# Nanobody design against a Streptococcus ABC transporter ATP-binding protein

The target was the ATP-binding protein of a Streptococcus ABC transporter.

Target sequence: MRETFFQGNIGLISQHPFLFNDTIRYNLTFGQPFQDHELLEVLDRVGLIDEFQDILNVEIHNNGENISGGQRVRLELARFLLREKDILLADEVTSALDEKNSRLVRDLIFSLPITVLEIAHHIDEEERYDQILELRKG

Starting nanobody, numbered sequentially along the chain: QVQLQESGGGLVQPGGSLRLSCAASGSFSSQATVGWYRQPPGKQREWVATILSKTGGPYADSVKGRFAISRDNAKNTVYLQMNDLKPEDTAVYYCNAYSGIIKSWGQGTQVTVSS

The two are predicted to dock like this:
């Protein structure tokens, strides 16, 4: 019980999210009982809602081959936001994105009033970070 | 912090109309997602409508076609236009908005639909 609560406070997003070959609805909920308006709200917050028609019924194919890398990251961010966690671990989430999507994702993450730990090989806009730790290579 | 104030409730006859307002103060994005909820007497709070950043609604099935949600960015206010009101619409109406992941709620405004 307490182990589940502790793990439930931390969310992870990565540059290569795992996506089911299923609807966007399922990829947000994993079958958990969220109301559709809650799903639409988080998709709006990450800027995805206008990029698809009938977004909750859109099918994801071949582990997300039919969506862009920027859409994948924002979908994973929506999945995290839906669960209202306190800590975000972001693992190289913008490294493969074009400039527009990288800026959008970065601005979204920096706007979060929670603890964010980002893992990156390269950091743009160092002034926006509260702390930067350089890890020794082996 | 964001503070929300609902207003516009009152007593109205069946078939009548009311317009509720949700005014925000403090740091509040003009594109924030705002939701309306209601709590009927003796029942749990239920979702009514949400205004998304660029479009109106979705709406709960029980109010679809009768209620319309809109935003006035100049006044930092979201409205819920309620038409063709029915006795089952009687409730305390609340709005909420996100500031990041934190939901802020208003104090509520009473709507009573009675002859």
């Amino acid at each position: 019980m307490r182990e589940t609560f502790f793990q439930g406070n931390i969310g992870l997003i990565s540059q290569h999210p795992f996506l089911f070959n299923d609807t966007i609805r399922y990829n947000l909920t994993f079958g958990q009982p969220f109301q559709d308006h809650e799903l639409l709200e988080v998709l709006d917050r990450v800027g995805l809602i206008d990029e698809f028609q009938d977004i909750l019924n859109v099918e994801i194919h071949n582990n997300g081959e039919n969506i862009s890398g920027g859409q994948r990251v924002r979908l994973e961010l929506a999945r995290f936001l839906l669960r209202e966690k306190d800590i975000l671990l972001a693992d190289e989430v913008t490294s493969a994105l074009d400039e527009k999507n990288s800026r959008l994702v970065r601005d979204l993450i920096f706007s979060l009033p929670i603890t964010v730990l980002e893992i990156a090989h390269h950091i743009d806009e160092e002034e926006r970070y509260d702390q930067i730790l350089e890890l020794r290579k082996g | 912090q964001v503070q929300l104030q609902e207003s516009g409730g009152g007593l109205v006859q069946p078939g009548g109309s009311l317009r509720l307002s949700c005014a925000a103060s403090g740091s509040f994005s003009s594109q924030a997602t705002v939701g309306w909820y209601r709590q009927p007497p003796g029942k749990q709070r239920e979702w009514v409508a949400t205004i998304l950043s660029k479009t109106g609604g979705p709406y709960a099935d029980s109010v679809k076609g009768r209620f319309a949600i809109s935003r006035d960015n100049a006044k930092n206010t979201v409205y819920l236009q309620m038409n063709d009101l029915k006795p089952e619409d009687t409730a305390v109406y609340y709005c909420n908005a996100y500031s990041g992941i934190i939901k802020s709620w208003g104090q509520g405004t009473q709507v009573t639909v009675s002859s």

All structures and binding outcomes here were predicted by computation, and none was measured.

## Trial 1: Y98->S and I101->L

Y98->S and I101->L, both in CDR3, were together computed to be neutral. The small serine gave up most of the tyrosine's contact with target R45, while L101 traded target I114 for L81 and L112. Binder K103 also gained a salt bridge to target E84. Gains and losses may have cancelled, and the starting design remained the template.

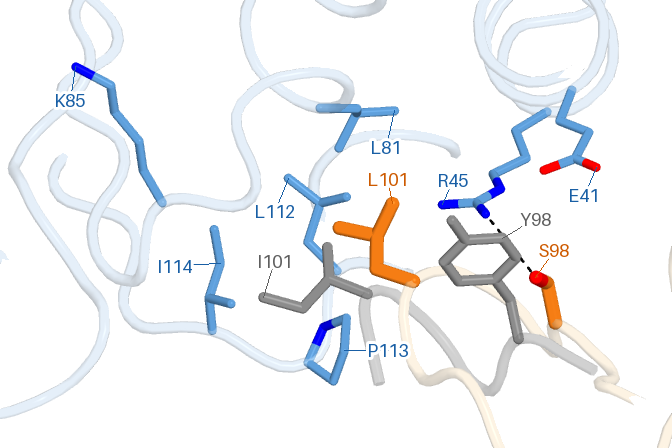
Y98->S and I101->L near target R45, L81, L112 and I114, with old side chains in gray, new ones in orange and target residues in blue. Each close-up shows one of several predicted models, with close polar atoms joined by dashes; the discussion ignores those that don't recur across predictions.

## Trial 2: L52->R

The CDR2 change L52->R was computed to be strongly unfavorable and was dropped. Leucine had rested against target E41 and D44, whereas the arginine variant could not be placed reliably. A positive charge might seem suited to those acids, but the site probably needed compact packing more.

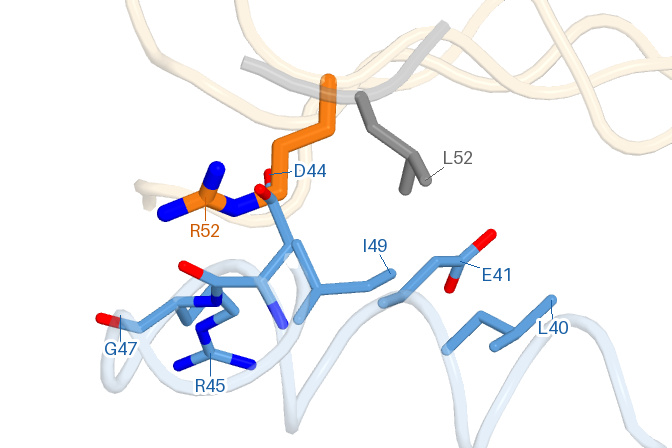
L52->R, laid onto the earlier design's pose, near target L40, E41, D44 and I49.

## Trial 3: K54->P

K54->P, also in CDR2, was computed to be highly unfavorable, so the template stood. Lysine had formed a salt bridge with target D50, and the variant had no dependable binding pose. Beyond removing the charge, proline restricts the backbone and may have distorted the loop beside binder S53, which hydrogen-bonded to target D44.

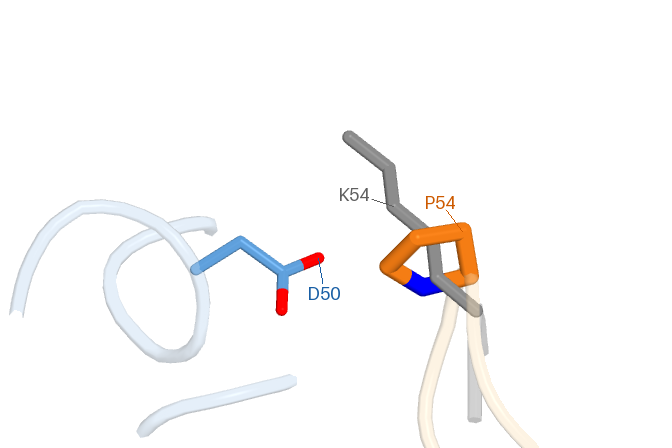
K54->P with target D50.

## Trial 4: G100->P

In CDR3, G100->P was computed to be unfavorable and was not kept. The glycine backbone had hydrogen-bonded to target R45, but with proline the placement of the binder became uncertain. The rigid ring plausibly did not suit this stretch of loop.

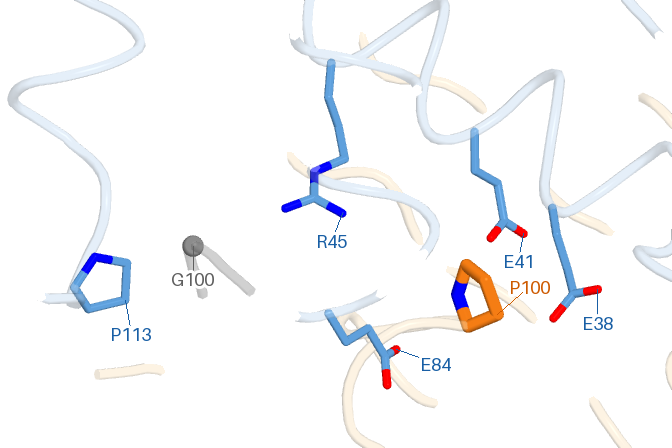
G100->P, laid onto the earlier design's pose, near target E41, R45 and P113.

## Trial 5: S53->D and I101->V

Combining S53->D in CDR2 with I101->V in CDR3 was computed to be very unfavorable, leaving the template unchanged. Serine had hydrogen-bonded to target D44 through both backbone and side chain, and isoleucine had touched target I114. No reliable pose emerged for the variant. Repulsion between the new aspartate and target D44 was a likely cause, though the shorter valine could also have contributed.

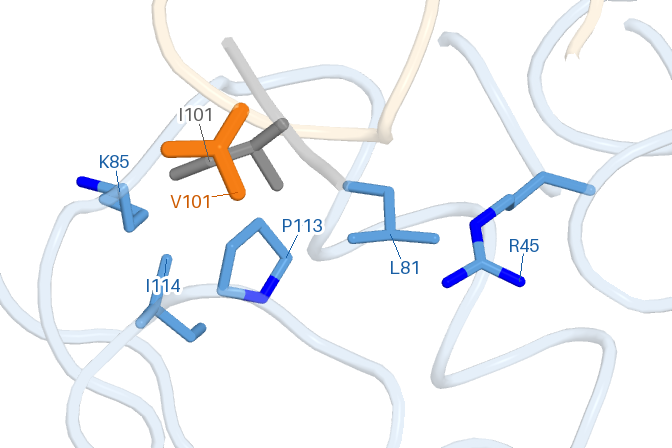
I101->V near target R45, L81, P113 and I114.

## Trial 6: P58->L

P58->L in CDR2 was computed to be favorable and became the template. Both proline and leucine lay against H37 and L40 on a target helix, so new partners did not explain the gain. Leucine may have fitted that surface more closely or allowed the backbone to relax.

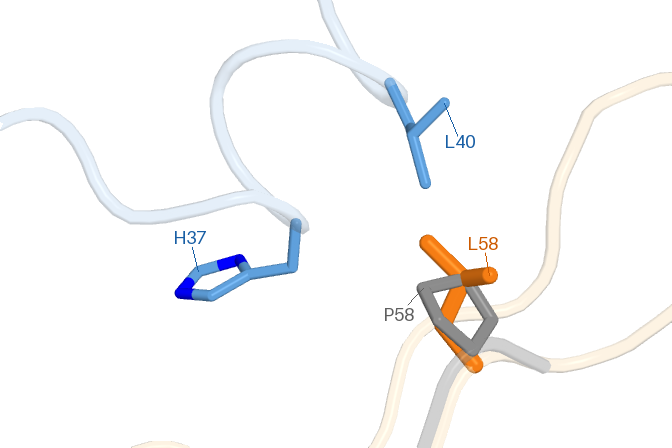
P58->L with target H37 and L40.

## Trial 7: T33->N and I101->M

Together, T33->N in CDR1 and I101->M in CDR3 were computed to be favorable, and both were carried forward. Asparagine kept threonine's contact with target E41 and its hydrogen bond to D44, and added a hydrogen bond to the E41 backbone. The flexible methionine exchanged target I114 for the nonpolar L81, L112 and P113. Binder L52 also reached target I49. Either change, or both, could have supplied the benefit.

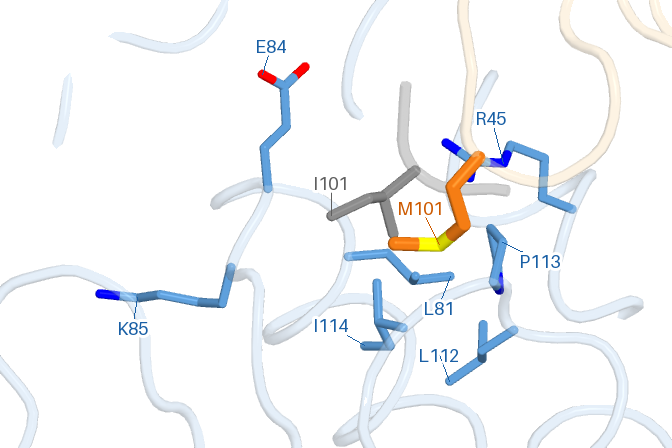
I101->M near target L81, L112, P113 and I114.

## Trial 8: N33->T, S53->F, Y98->R and G100->R

The set N33->T, S53->F, Y98->R and G100->R was computed to be strongly unfavorable and was discarded. The binder shifted, with T33 losing asparagine's hydrogen bonds and F53 keeping only the backbone bond to target D44. R98 left target R45 for a salt bridge with E84. Binder G100 had by now only grazed target R45, and its replacement merely brushed F110, S111 and P113.

Binder L52 also lost target I49, and binder M101 lost target L81 and L112. The new salt bridge apparently could not offset so much disruption.

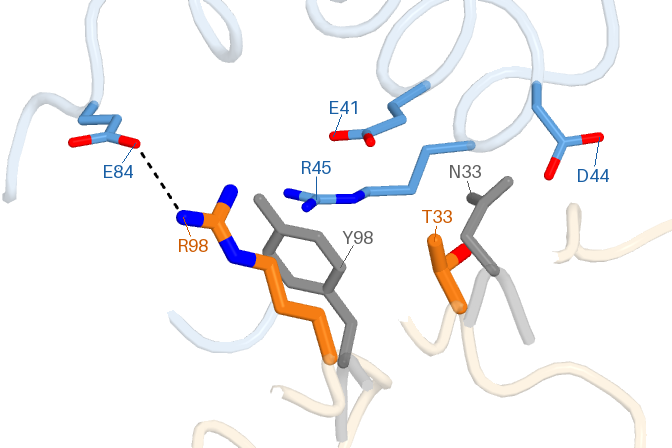
N33->T and Y98->R with target E41, D44, R45 and E84.

## Trial 9: L52->V, S53->K, L58->S and Y98->T

L52->V, S53->K, L58->S and Y98->T were jointly computed to be highly unfavorable, and none was retained. In the template, the two leucines covered target H37, L40, E41, D44 and I49, serine bonded to D44, and tyrosine met R45. The variant had no trustworthy pose. Shrinking three packing residues while removing the serine hydroxyl probably took away too much support, but no single change could be blamed.

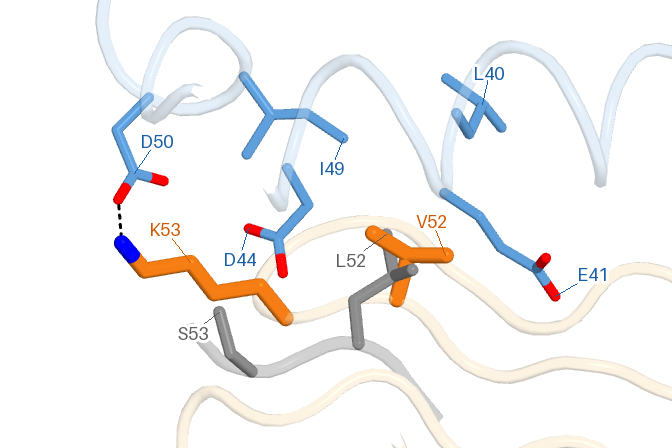
L52->V and S53->K near target E41, D44, I49 and D50.

## Trial 10: N33->R and M101->K

The pair N33->R and M101->K was computed to be unfavorable, so the template stayed. R33 formed a salt bridge with target D44, but lost the bond to the E41 backbone and pressed against the like-charged R45. K101 left methionine's nonpolar partners to touch target E84 and pair with D86. Binder K103 gained a salt bridge to target E84, while binder L52 lost target I49. The added charge pairs seemed a poor trade for the lost packing and hydrogen bonding.

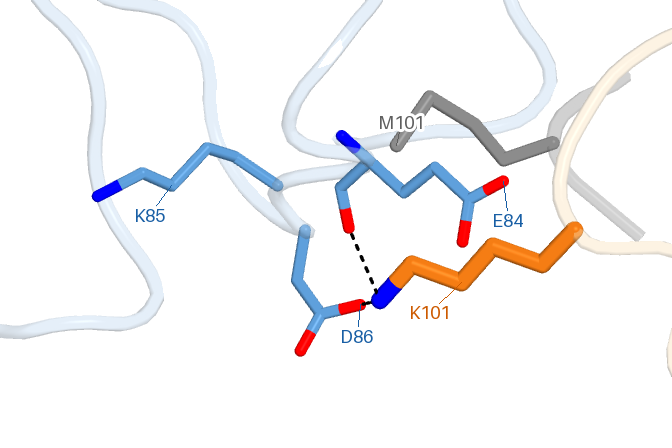
M101->K with target E84, K85 and D86, the old binder laid onto the new pose.

## Trial 11: G100->V

G100->V was computed to be neutral and was not adopted. Glycine had only a faint contact with target R45, whereas valine settled against target S111. The position thus tolerated a small branched side chain, although the new contact brought no evident benefit.

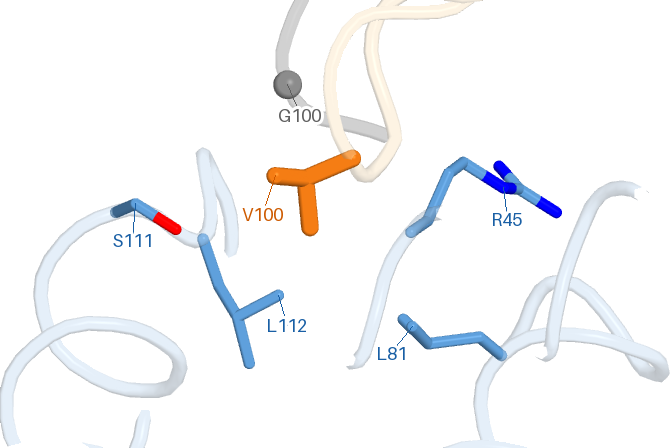
G100->V near target R45 and S111, the old binder laid onto the new pose.

## Trial 12: N33->E, T50->V, L58->F and M101->F

As a group, N33->E, T50->V, L58->F and M101->F were computed to be unfavorable and were set aside. E33 lost asparagine's hydrogen bonds and put a negative charge beside target D44. V50 in CDR2 still touched target E41 but lacked the hydroxyl to bond with it, and F58 kept target L40 while losing H37.

F101 added target R45, L108 and S111 to methionine's partners, and binder L52 and T55 picked up target L40 and I49, respectively. The wider packing probably could not compensate for the damaged polar contacts.

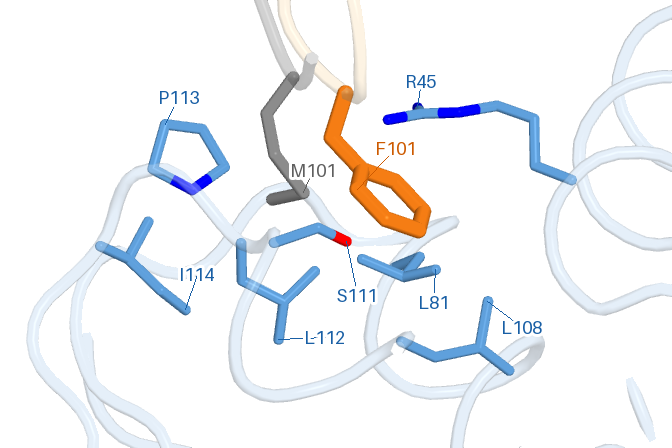
M101->F with target R45, L81, L108, S111, L112 and P113.

## Trial 13: K54->N

On its own, K54->N was computed to be neutral, and the template kept lysine. That lysine no longer held its original salt bridge and only skimmed target D44 and D50, as did asparagine. Binder L52 lost target I49 without apparent cost. A positive charge at position 54 therefore seemed dispensable in this template.

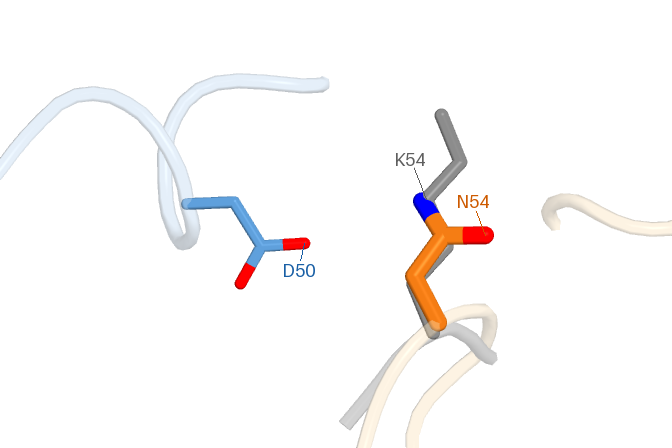
K54->N with target D50.

## Trial 14: N33->I, T50->N, Y98->F and G100->A

N33->I, T50->N, Y98->F and G100->A in combination were computed to be very unfavorable and were dropped. Binder N33 and T50 had supplied hydrogen bonds around target E41 and D44, while Y98 and, faintly, G100 had met target R45. The variant could not be positioned with confidence. Isoleucine cannot make side-chain hydrogen bonds and asparagine differs from threonine in reach, so disruption around the two acids was a plausible but unisolated cause.

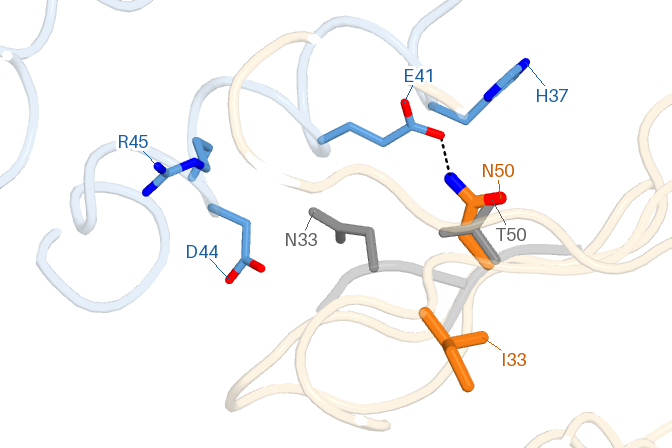
N33->I and T50->N near target H37, E41, D44 and R45.

## Trial 15: A32->R, K54->N, G56->R and I102->F

The combination of A32->R, K54->N, G56->R and I102->F was computed to be favorable and became the template. N54 now lay against target D50 and hydrogen-bonded to it. Positions 32 in CDR1 and 56 in CDR2 had lacked steady contacts, and their arginines only brushed the target, R32 at D44 and R45, and R56 at L40. Position 102 in CDR3 made no lasting contact before or after.

Since K54->N alone had been neutral, the gain appeared to need at least one companion change. The arginines may have complemented the acidic surface or helped position the loops.

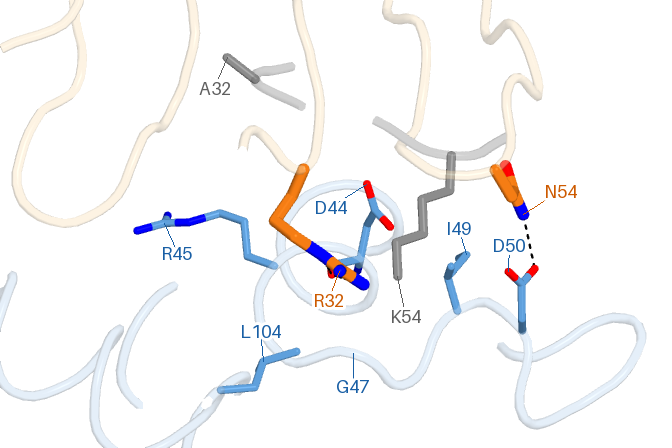
A32->R and K54->N near target D44, R45, I49 and D50.

## The final design

The best design overall came from trial 15: QVQLQESGGGLVQPGGSLRLSCAASGSFSSQRNVGWYRQPPGKQREWVATILSNTRGLYADSVKGRFAISRDNAKNTVYLQMNDLKPEDTAVYYCNAYSGMFKSWGQGTQVTVSS

It carried A32->R, T33->N, K54->N, G56->R, P58->L, I101->M and I102->F. It was computed to be far more favorable than the start, with moderate confidence in the predicted interface.

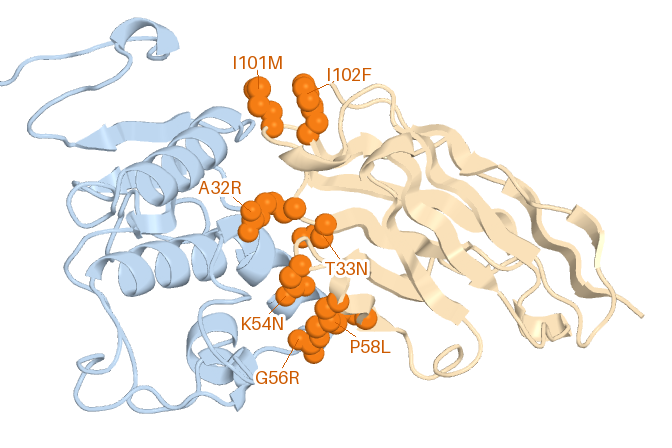
The whole final complex, with the target in pale blue, the binder in pale orange and side chains that differ from the start as orange spheres.

## What the predictions favor

The predictions favored neutral hydrogen-bonding side chains facing the target's acids: binder N33 at E41 and D44, T50 at E41, S53 at D44 and, in the final combination, N54 at D50. Nonpolar packing surrounded these bonds, with binder L52 against target E41, D44 and I49, L58 against H37 and L40, and framework W47 against H37. Leucine at 58 was the only gain traced to a single change.

CDR3 was less settled. Binder Y98 stayed against target R45, while M101 ended beside target S111 after earlier meeting L81, L112 and P113. An uncharged, nonpolar residue seemed the safer choice at 101.

The predictions argued against arginine at binder position 52 and proline at 54 or 100. Less directly, from combined changes, they argued against charges at 33 or 53 and against losing the hydroxyl at 50 or 53. New salt bridges and wider packing did not rescue designs that disturbed the hydrogen bonds to target E41 and D44.